# Changing a nanobody against catechol-2,3-dioxygenase

The target is bacterial catechol-2,3-dioxygenase.

Target sequence: MTASPTIDAGVRIGHVHLKVADLDRALGFYCGVLGFSLKQRMRGAAFIAAGGYHHHIGLNTWESEGGSPPPRGSTGLFHTAILYPTRPLLADALRRVMAAGIPLDGASDHGVSEALYLRDPDENGVELYWDKPQDLWPLKPDGTFEMFTRRLDLDDLLKA

Starting nanobody, the first working design, numbered straight along the chain: QVQLQESGGGLEQPGGSLRLSCATSGVIDDLRGTGWYRQAPGKQRELVATFLSSGLKVYADFVEGRFTISRDNAKNTVYLQMNGLRPEDTAVYYCHAAVYDSSRRYPILYWGQGTQVTVSS

Co-folded model of the target and the binder:
Amino acid sequence: MTASPTIDAGVRIGHVHLKVADLDRALGFYCGVLGFSLKQRMRGAAFIAAGGYHHHIGLNTWESEGGSPPPRGSTGLFHTAILYPTRPLLADALRRVMAAGIPLDGASDHGVSEALYLRDPDENGVELYWDKPQDLWPLKPDGTFEMFTRRLDLDDLLKA
Amino acid sequence: QVQLQESGGGLEQPGGSLRLSCATSGVIDDLRGTGWYRQAPGKQRELVATFLSSGLKVYADFVEGRFTISRDNAKNTVYLQMNGLRPEDTAVYYCHAAVYDSSRRYPILYWGQGTQVTVSS
């Protein structure tokens, strides 16, 4: 049997680990606003998750305490995308973000998904999204998926 | 710098009513919203309702029209009228305020100490 040339389909991104300037401030956003559970906290670091997983996000100040976001024009992480399993749960996330007074960078309907874009307290990009059922995905004439960017109607989302 | 004083919790019967109050004081330069979260034992703190500075009211889905948020600007006080109370509404209710700080370029969230609401089963 020859080795497969492709990565196993079961491989997933397990977690991200972010450098932050202030651990309590970051927890205020990820736990206080978005509702992640704190799983473990130690000197200069915290690990948070949805549900029972050990951590989806790690936060640390080991190199970054009191620091600043990277200058504009730097390379780096564009955003961490957090997948919500249903539209009503994405609507709940929007309500939490609005209640916290956090501005959106944008809101998009991509055809296959609907997404909210914002920044965490350290200016790390955050995407909150849900995937539409596959039978609703737009198709090109050749039958392949078509992704686009159109403005998402937030008033409609808030009704979900 | 921002201080939140909440009151109005207590014990009630199913179907009963309570009115929560949250007075906001201190230095408030850019208030974006005031409202309530709640936390039941063993659960995450969850949004209940917020009155945004724009005048928009945001309610969690579980409220189902039973709660009404209102604001008295002269008193810097936000009220939550809770009607049709159910045992699952039992929680500590925390007042919160979101105040944008231009020097930090991000909102600061302030929280009250919490008031217990208990609905008998």

All structures and all effects on binding described here are computed by a structure prediction model; none has been measured in a laboratory.

## G33A, R104S and P107Y

What happens when Gly33 in CDR1 becomes alanine while, in CDR3, Arg104 becomes serine and Pro107 becomes tyrosine?

Result: This mutant scores far below the working design, which stays as it is. Of the three original residues, only Pro107 has a steady contact, packing against target Gly101 and Ile102 in a loop. The mutant gets no trustworthy placement on the target, so its contacts cannot be read, and the three changes cannot be told apart.

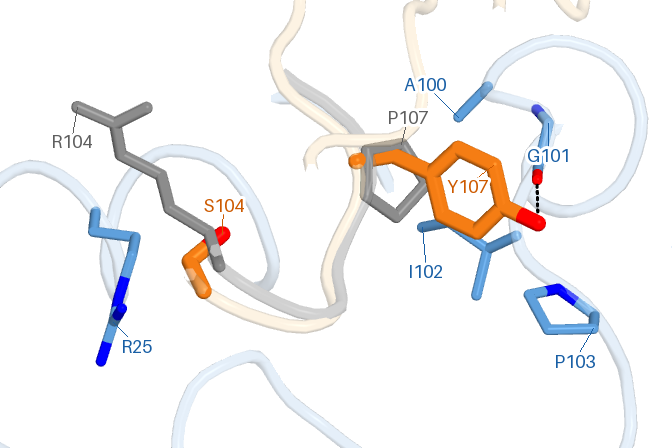
The R104S and P107Y changes, with the old side chains gray, the new ones orange and target residues, including Gly101 and Ile102, blue. The close-ups each come from a single predicted structure, whose polar contacts are dashed; the text follows the consensus of the predictions, so the two can differ.

## A98L, Y106F and P107V

Can three CDR3 residues become plainer and more hydrophobic together, with leucine at 98, phenylalanine at 106 and valine at 107?

Result: The score is far below the working design, and nothing is carried forward. Before the changes, Ala98 packs on target Ala100 and Pro107 on target Gly101 and Ile102. Tyr106 does more: it packs on target Ile102, Arg119, Asp120 and Pro121 and hydrogen-bonds to the backbone of Arg119. Phenylalanine has no hydroxyl and cannot replace that bond, which may contribute, but the model finds no reliable pose and the changes are not separated.

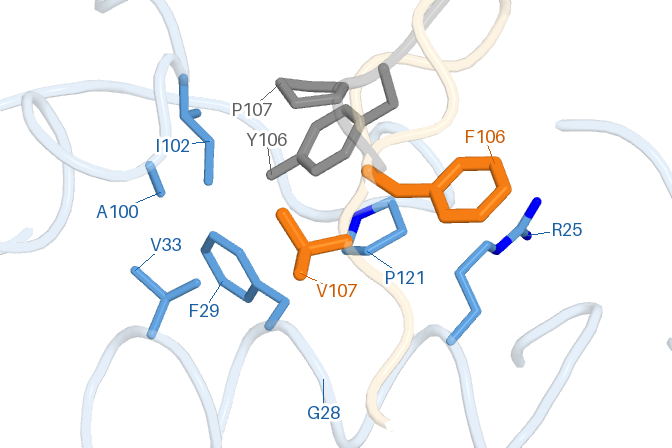
The Y106F and P107V changes near target Phe29, Ile102 and Pro121.

## P107Y

What does tyrosine do at CDR3 position 107 when it is the only change?

Result: It scores far below the working design, so proline stays. Pro107 packs on target Gly101 and Ile102; with tyrosine, the model loses confidence in the whole arrangement. A likely reason is size, since tyrosine is much bulkier than proline. This single change is enough to produce a large predicted loss.

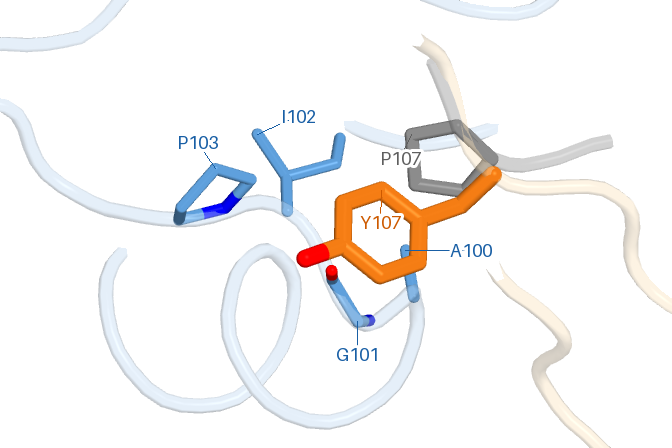
The P107Y change beside target Gly101 and Ile102.

## S53R, A98F and Y106R

How does the interface respond to arginine at position 53 in CDR2, together with phenylalanine at 98 and arginine at 106 in CDR3?

Result: The mutant lands far below the working design and is set aside. Ser53 has no steady contact to lose, but Ala98 packs on target Ala100, and Tyr106 holds its broad patch around Ile102 and Arg119. Arginine at 106 would bring positive charge towards target Arg119, a plausible source of repulsion. No dependable pose emerges to test that, and the blame cannot be divided.

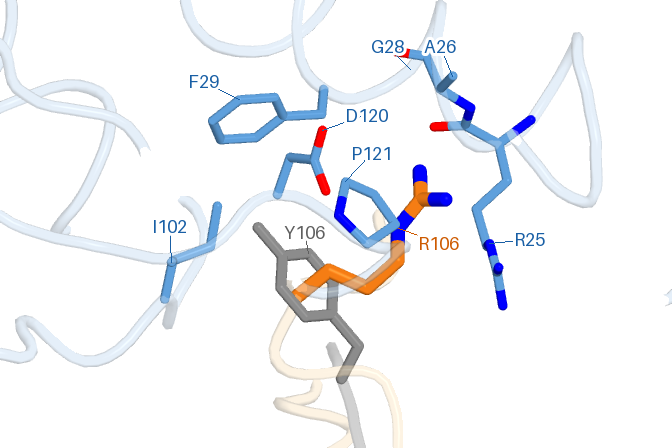
The Y106R change, laid onto the earlier design's pose, near target Phe29, Ile102, Asp120 and Pro121.

## V58I

Does one extra carbon matter when Val58 in CDR2 becomes isoleucine?

Result: Yes; this mutant scores above the working design and replaces it, so Ile58 is carried forward. Valine packs only on target Arg95, whereas isoleucine reaches both Arg95 and Met98 on the same helix. The larger greasy side chain probably covers more of that surface. Elsewhere, Leu109 gains packing on target Val33, while Leu52 loses its contact with target Met98.

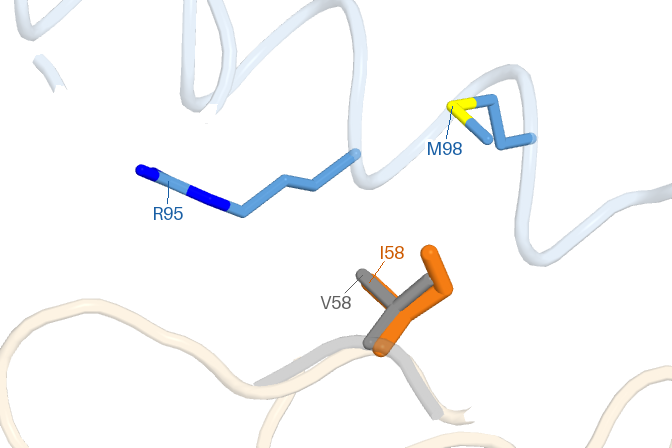
The V58I change beside target Arg95 and Met98.

## R104D

What if the charge at CDR3 position 104 is reversed, from arginine to aspartate?

Result: The score drops far below the working design, and Arg104 is kept. In the current model, Arg104 forms a salt bridge with target Asp22, although target Arg25, of like charge, is also close. Aspartate cannot keep that bridge and would set negative against negative at Asp22, which probably hurts. The model offers no credible pose for the mutant.

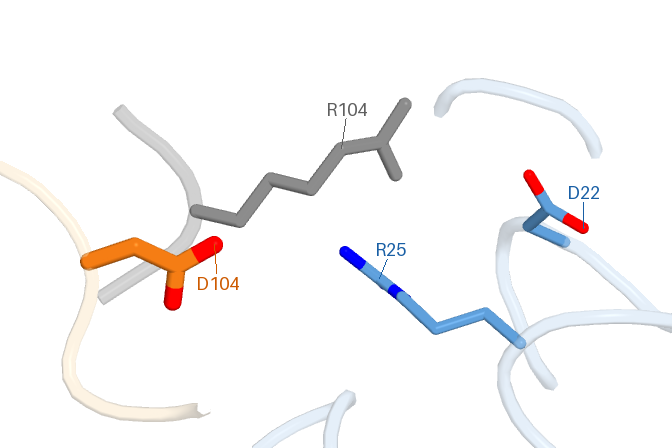
The R104D change near target Asp22 and Arg25.

## A98I, R104N and L109F

Can CDR3 take isoleucine at 98, asparagine at 104 and phenylalanine at 109 all at once?

Result: This mutant scores below the working design, though it still docks with a readable pose, and none of its changes is kept. Ile98 still packs on target Ala100, as alanine does. Asn104 loses the salt bridge to target Asp22, and Phe109 keeps Ala100 but gives up Val33. Framework Gln44 swaps its bond to target Ser37 for bonds to the backbone of Phe36 and Leu38, Thr50 gains one to the backbone of Ala99, and Leu47 loses target Arg95 and Arg96. The lost charge pairing may matter, but the three changes remain entangled.

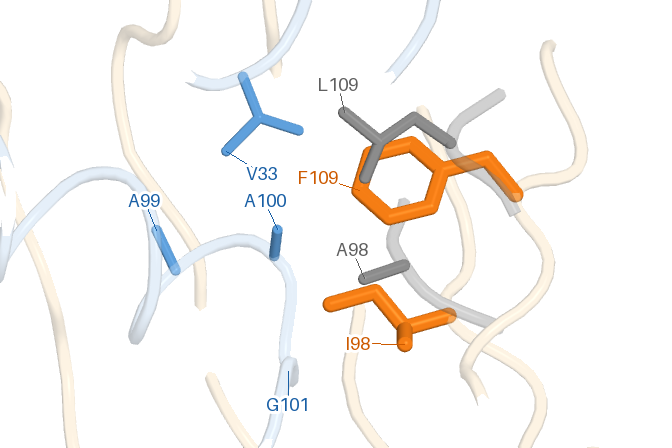
The A98I and L109F changes near target Val33, Ala99 and Ala100.

## I58Y, R104W and Y106V

What follows when Ile58 in CDR2 becomes tyrosine, and CDR3 takes tryptophan at 104 and valine at 106?

Result: The outcome is far below the working design, which is retained. Three sets of contacts are at stake: Ile58 on target Arg95 and Met98, the Arg104 bridge to target Asp22, and the wide Tyr106 contact, which now includes target Phe29. Neither tryptophan nor valine can supply the charge or hydroxyl it replaces, a probable handicap. With no firm pose, the share of each change stays unknown.

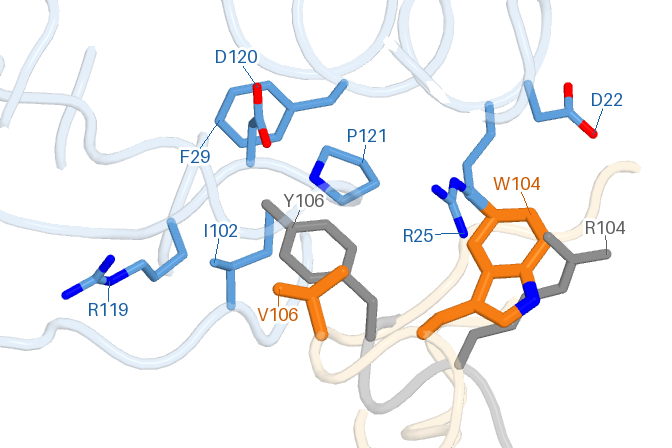
The R104W and Y106V changes near target Asp22, Phe29, Ile102 and Arg119.

## T50Y

Is there space for tyrosine in place of Thr50 in CDR2?

Result: Apparently not, as the mutant scores far below the working design and threonine stays. Thr50 packs on target Ala99, a small helix residue. Tyrosine is far larger and probably crowds this spot; the model no longer commits to a binding pose.

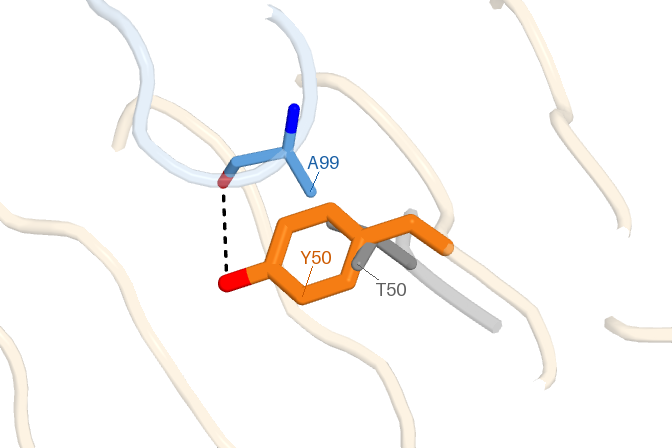
The T50Y change beside target Ala99.

## Y59F, R104T and P107K

How do phenylalanine at CDR2 position 59, threonine at 104 and lysine at 107 in CDR3 fare together?

Result: Far below the working design, so all three are dropped. Tyr59 only grazes target Arg95, which makes it the lesser contact here. Arg104 bridges to target Asp22, and Pro107 packs on target Gly101 and Ile102. Threonine carries no charge to hold Asp22, a likely cost, but without a convincing pose the three effects cannot be separated.

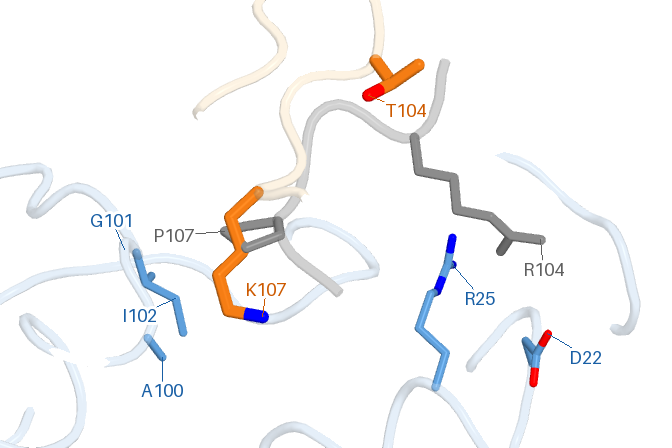
The R104T and P107K changes near target Asp22, Gly101 and Ile102.

## L52S, Y59Q and Y106L

What if CDR2 takes serine at 52 and glutamine at 59, while Tyr106 in CDR3 becomes leucine?

Result: The mutant scores far below the working design and is not adopted. Leu52 now packs on target Ala99, Tyr59 merely skims Arg95, and Tyr106 packs broadly and bonds to the backbone of Arg119. Leucine is greasy but has no hydroxyl for that bond, which may explain part of the fall. The predicted pose is too uncertain to show more.

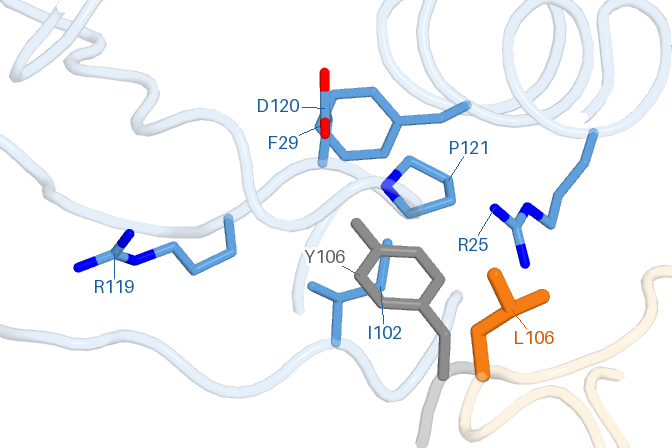
The Y106L change near target Phe29, Ile102, Arg119 and Pro121.

## G33A, I108V and L109Q

Can alanine at CDR1 position 33 work alongside valine at 108 and glutamine at 109 in CDR3?

Result: It can; this mutant scores above the working design, and all three changes are carried forward. Ala33 packs on target Ala99, where glycine makes no steady contact. Gln109 gives up Val33 but keeps packing on target Ala100 and adds a hydrogen bond to its backbone. Position 108 has no steady contact before or after.

Around them, Leu52 regains target Met98 and Asp61 forms a salt bridge with target Arg95, while Gln44 loses Ser37, Leu47 loses Arg96 and Tyr106 loses Phe29. The new polar and charged contacts probably help, but no one change can claim the gain.

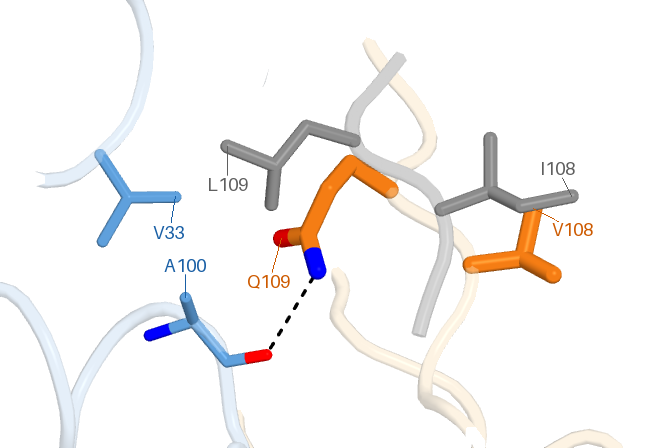
The I108V and L109Q changes near target Val33 and Ala100.

## L52G

What is left at CDR2 position 52 when leucine is cut back to glycine?

Result: The mutant scores below the working design, so Leu52 remains. Leucine packs on target Met98; glycine, with no side chain, hardly meets it. Losing that greasy contact is the likely cost, and new packing of Arg32 on target Gly101 does not make up for it.

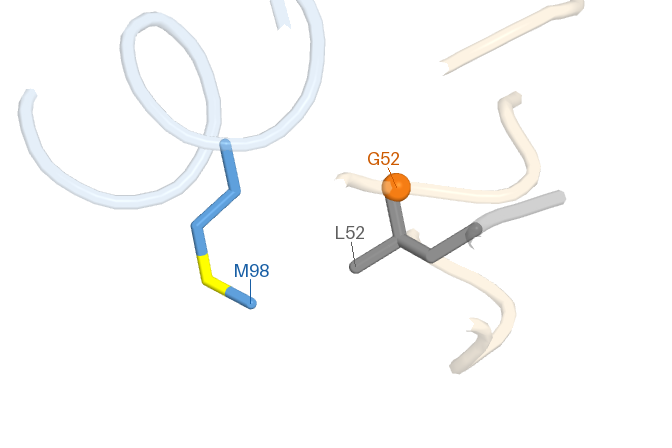
The L52G change beside target Met98.

## T50N

Does a more polar side chain suit CDR2 position 50, with asparagine replacing threonine?

Result: No, it scores below the working design and is left out. Asn50 keeps the packing on target Ala99 and even adds a hydrogen bond to its backbone, and Arg32 gains target Gly101. But Ala33 loses Ala99 and Leu47 loses Arg95. Those losses may outweigh the new bond, though the contacts alone do not prove it.

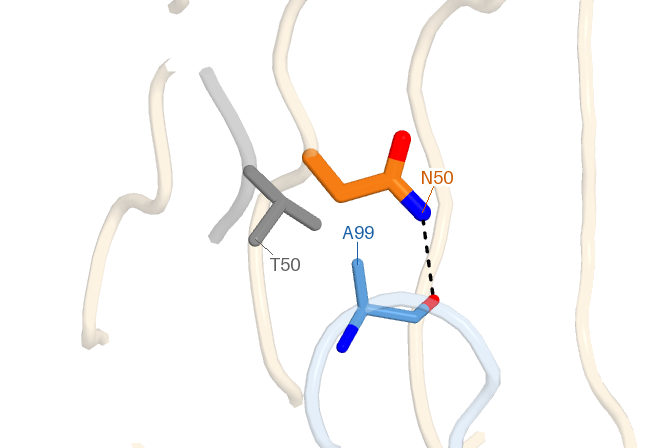
The T50N change beside target Ala99.

## L52F

Would a larger aromatic ring serve better than leucine at CDR2 position 52?

Result: It scores far below the working design, and leucine stays. Phe52 touches both target Met98 and Ala99, one more residue than leucine does, yet the whole pose shifts. Ala33 and Leu47 both lose Ala99, and Asp61 loses its salt bridge with Arg95. The ring is probably too big for its neighbours to stay in place.

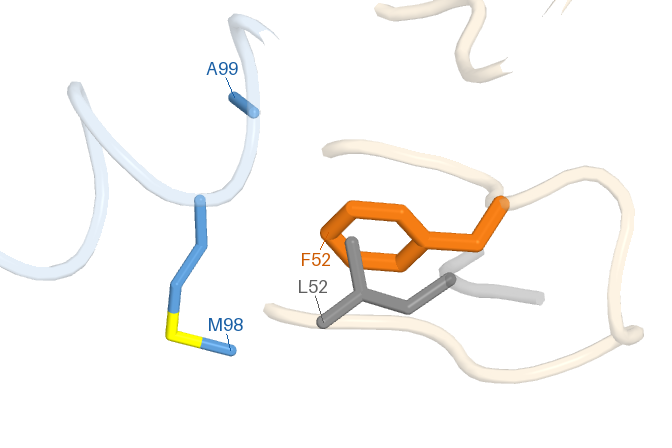
The L52F change near target Met98 and Ala99.

## The final design

The best design overall is the one carrying V58I, G33A, I108V and L109Q. It scores far above the starting nanobody, and its predicted interface is confident.

Final sequence: QVQLQESGGGLEQPGGSLRLSCATSGVIDDLRATGWYRQAPGKQRELVATFLSSGLKIYADFVEGRFTISRDNAKNTVYLQMNGLRPEDTAVYYCHAAVYDSSRRYPVQYWGQGTQVTVSS

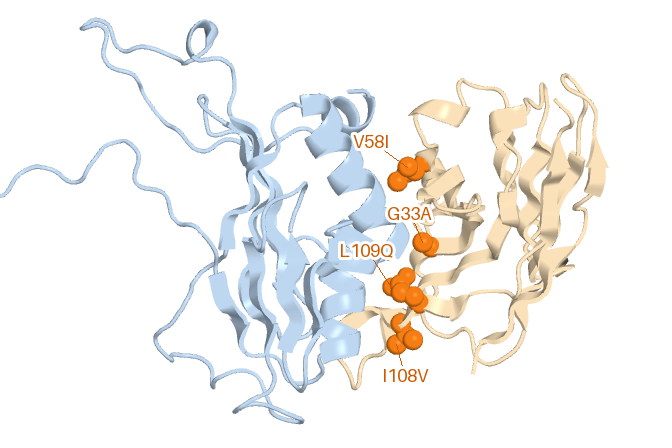
The whole final complex, with the target pale blue, the binder pale orange and the side chains that differ from the start shown as orange spheres.

## What does this target want from a binder?

The predictions favor a close fit along the target helix from Arg95 to Ala100. Position 58 favors isoleucine over valine, reaching Arg95 and Met98. Position 52 favors leucine: glycine is too little and phenylalanine too much. Position 50 favors threonine, since tyrosine fails badly and asparagine also loses ground despite its extra bond. Leu47 adds packing on Arg95 and Ala99, and Asp61 suits the positive charge of Arg95.

Alanine at 33 and glutamine at 109 look favorable, but they are tested as winners only together with I108V. Ala98 packs on Ala100, and no larger replacement there belongs to a successful mutant, though none is tried alone.

At the loop and strand beyond the helix, Tyr106 offers both an aromatic surface and a hydrogen bond to the backbone of Arg119. Every mutant that replaces it does far worse, always with other changes alongside. Pro107 should stay compact: tyrosine fails even alone, while valine and lysine fail only in company. Arg105 pairs with target Glu123 in the final model and is never varied.

At 104, avoid a negative charge, which fails by itself. Arginine's bridge to Asp22 appears along the way but is not a main contact of the final design, so its value is less certain. Above all, the predictions warn against bulk where the fit is already tight, and against judging a change by its own new contacts while its neighbours lose theirs.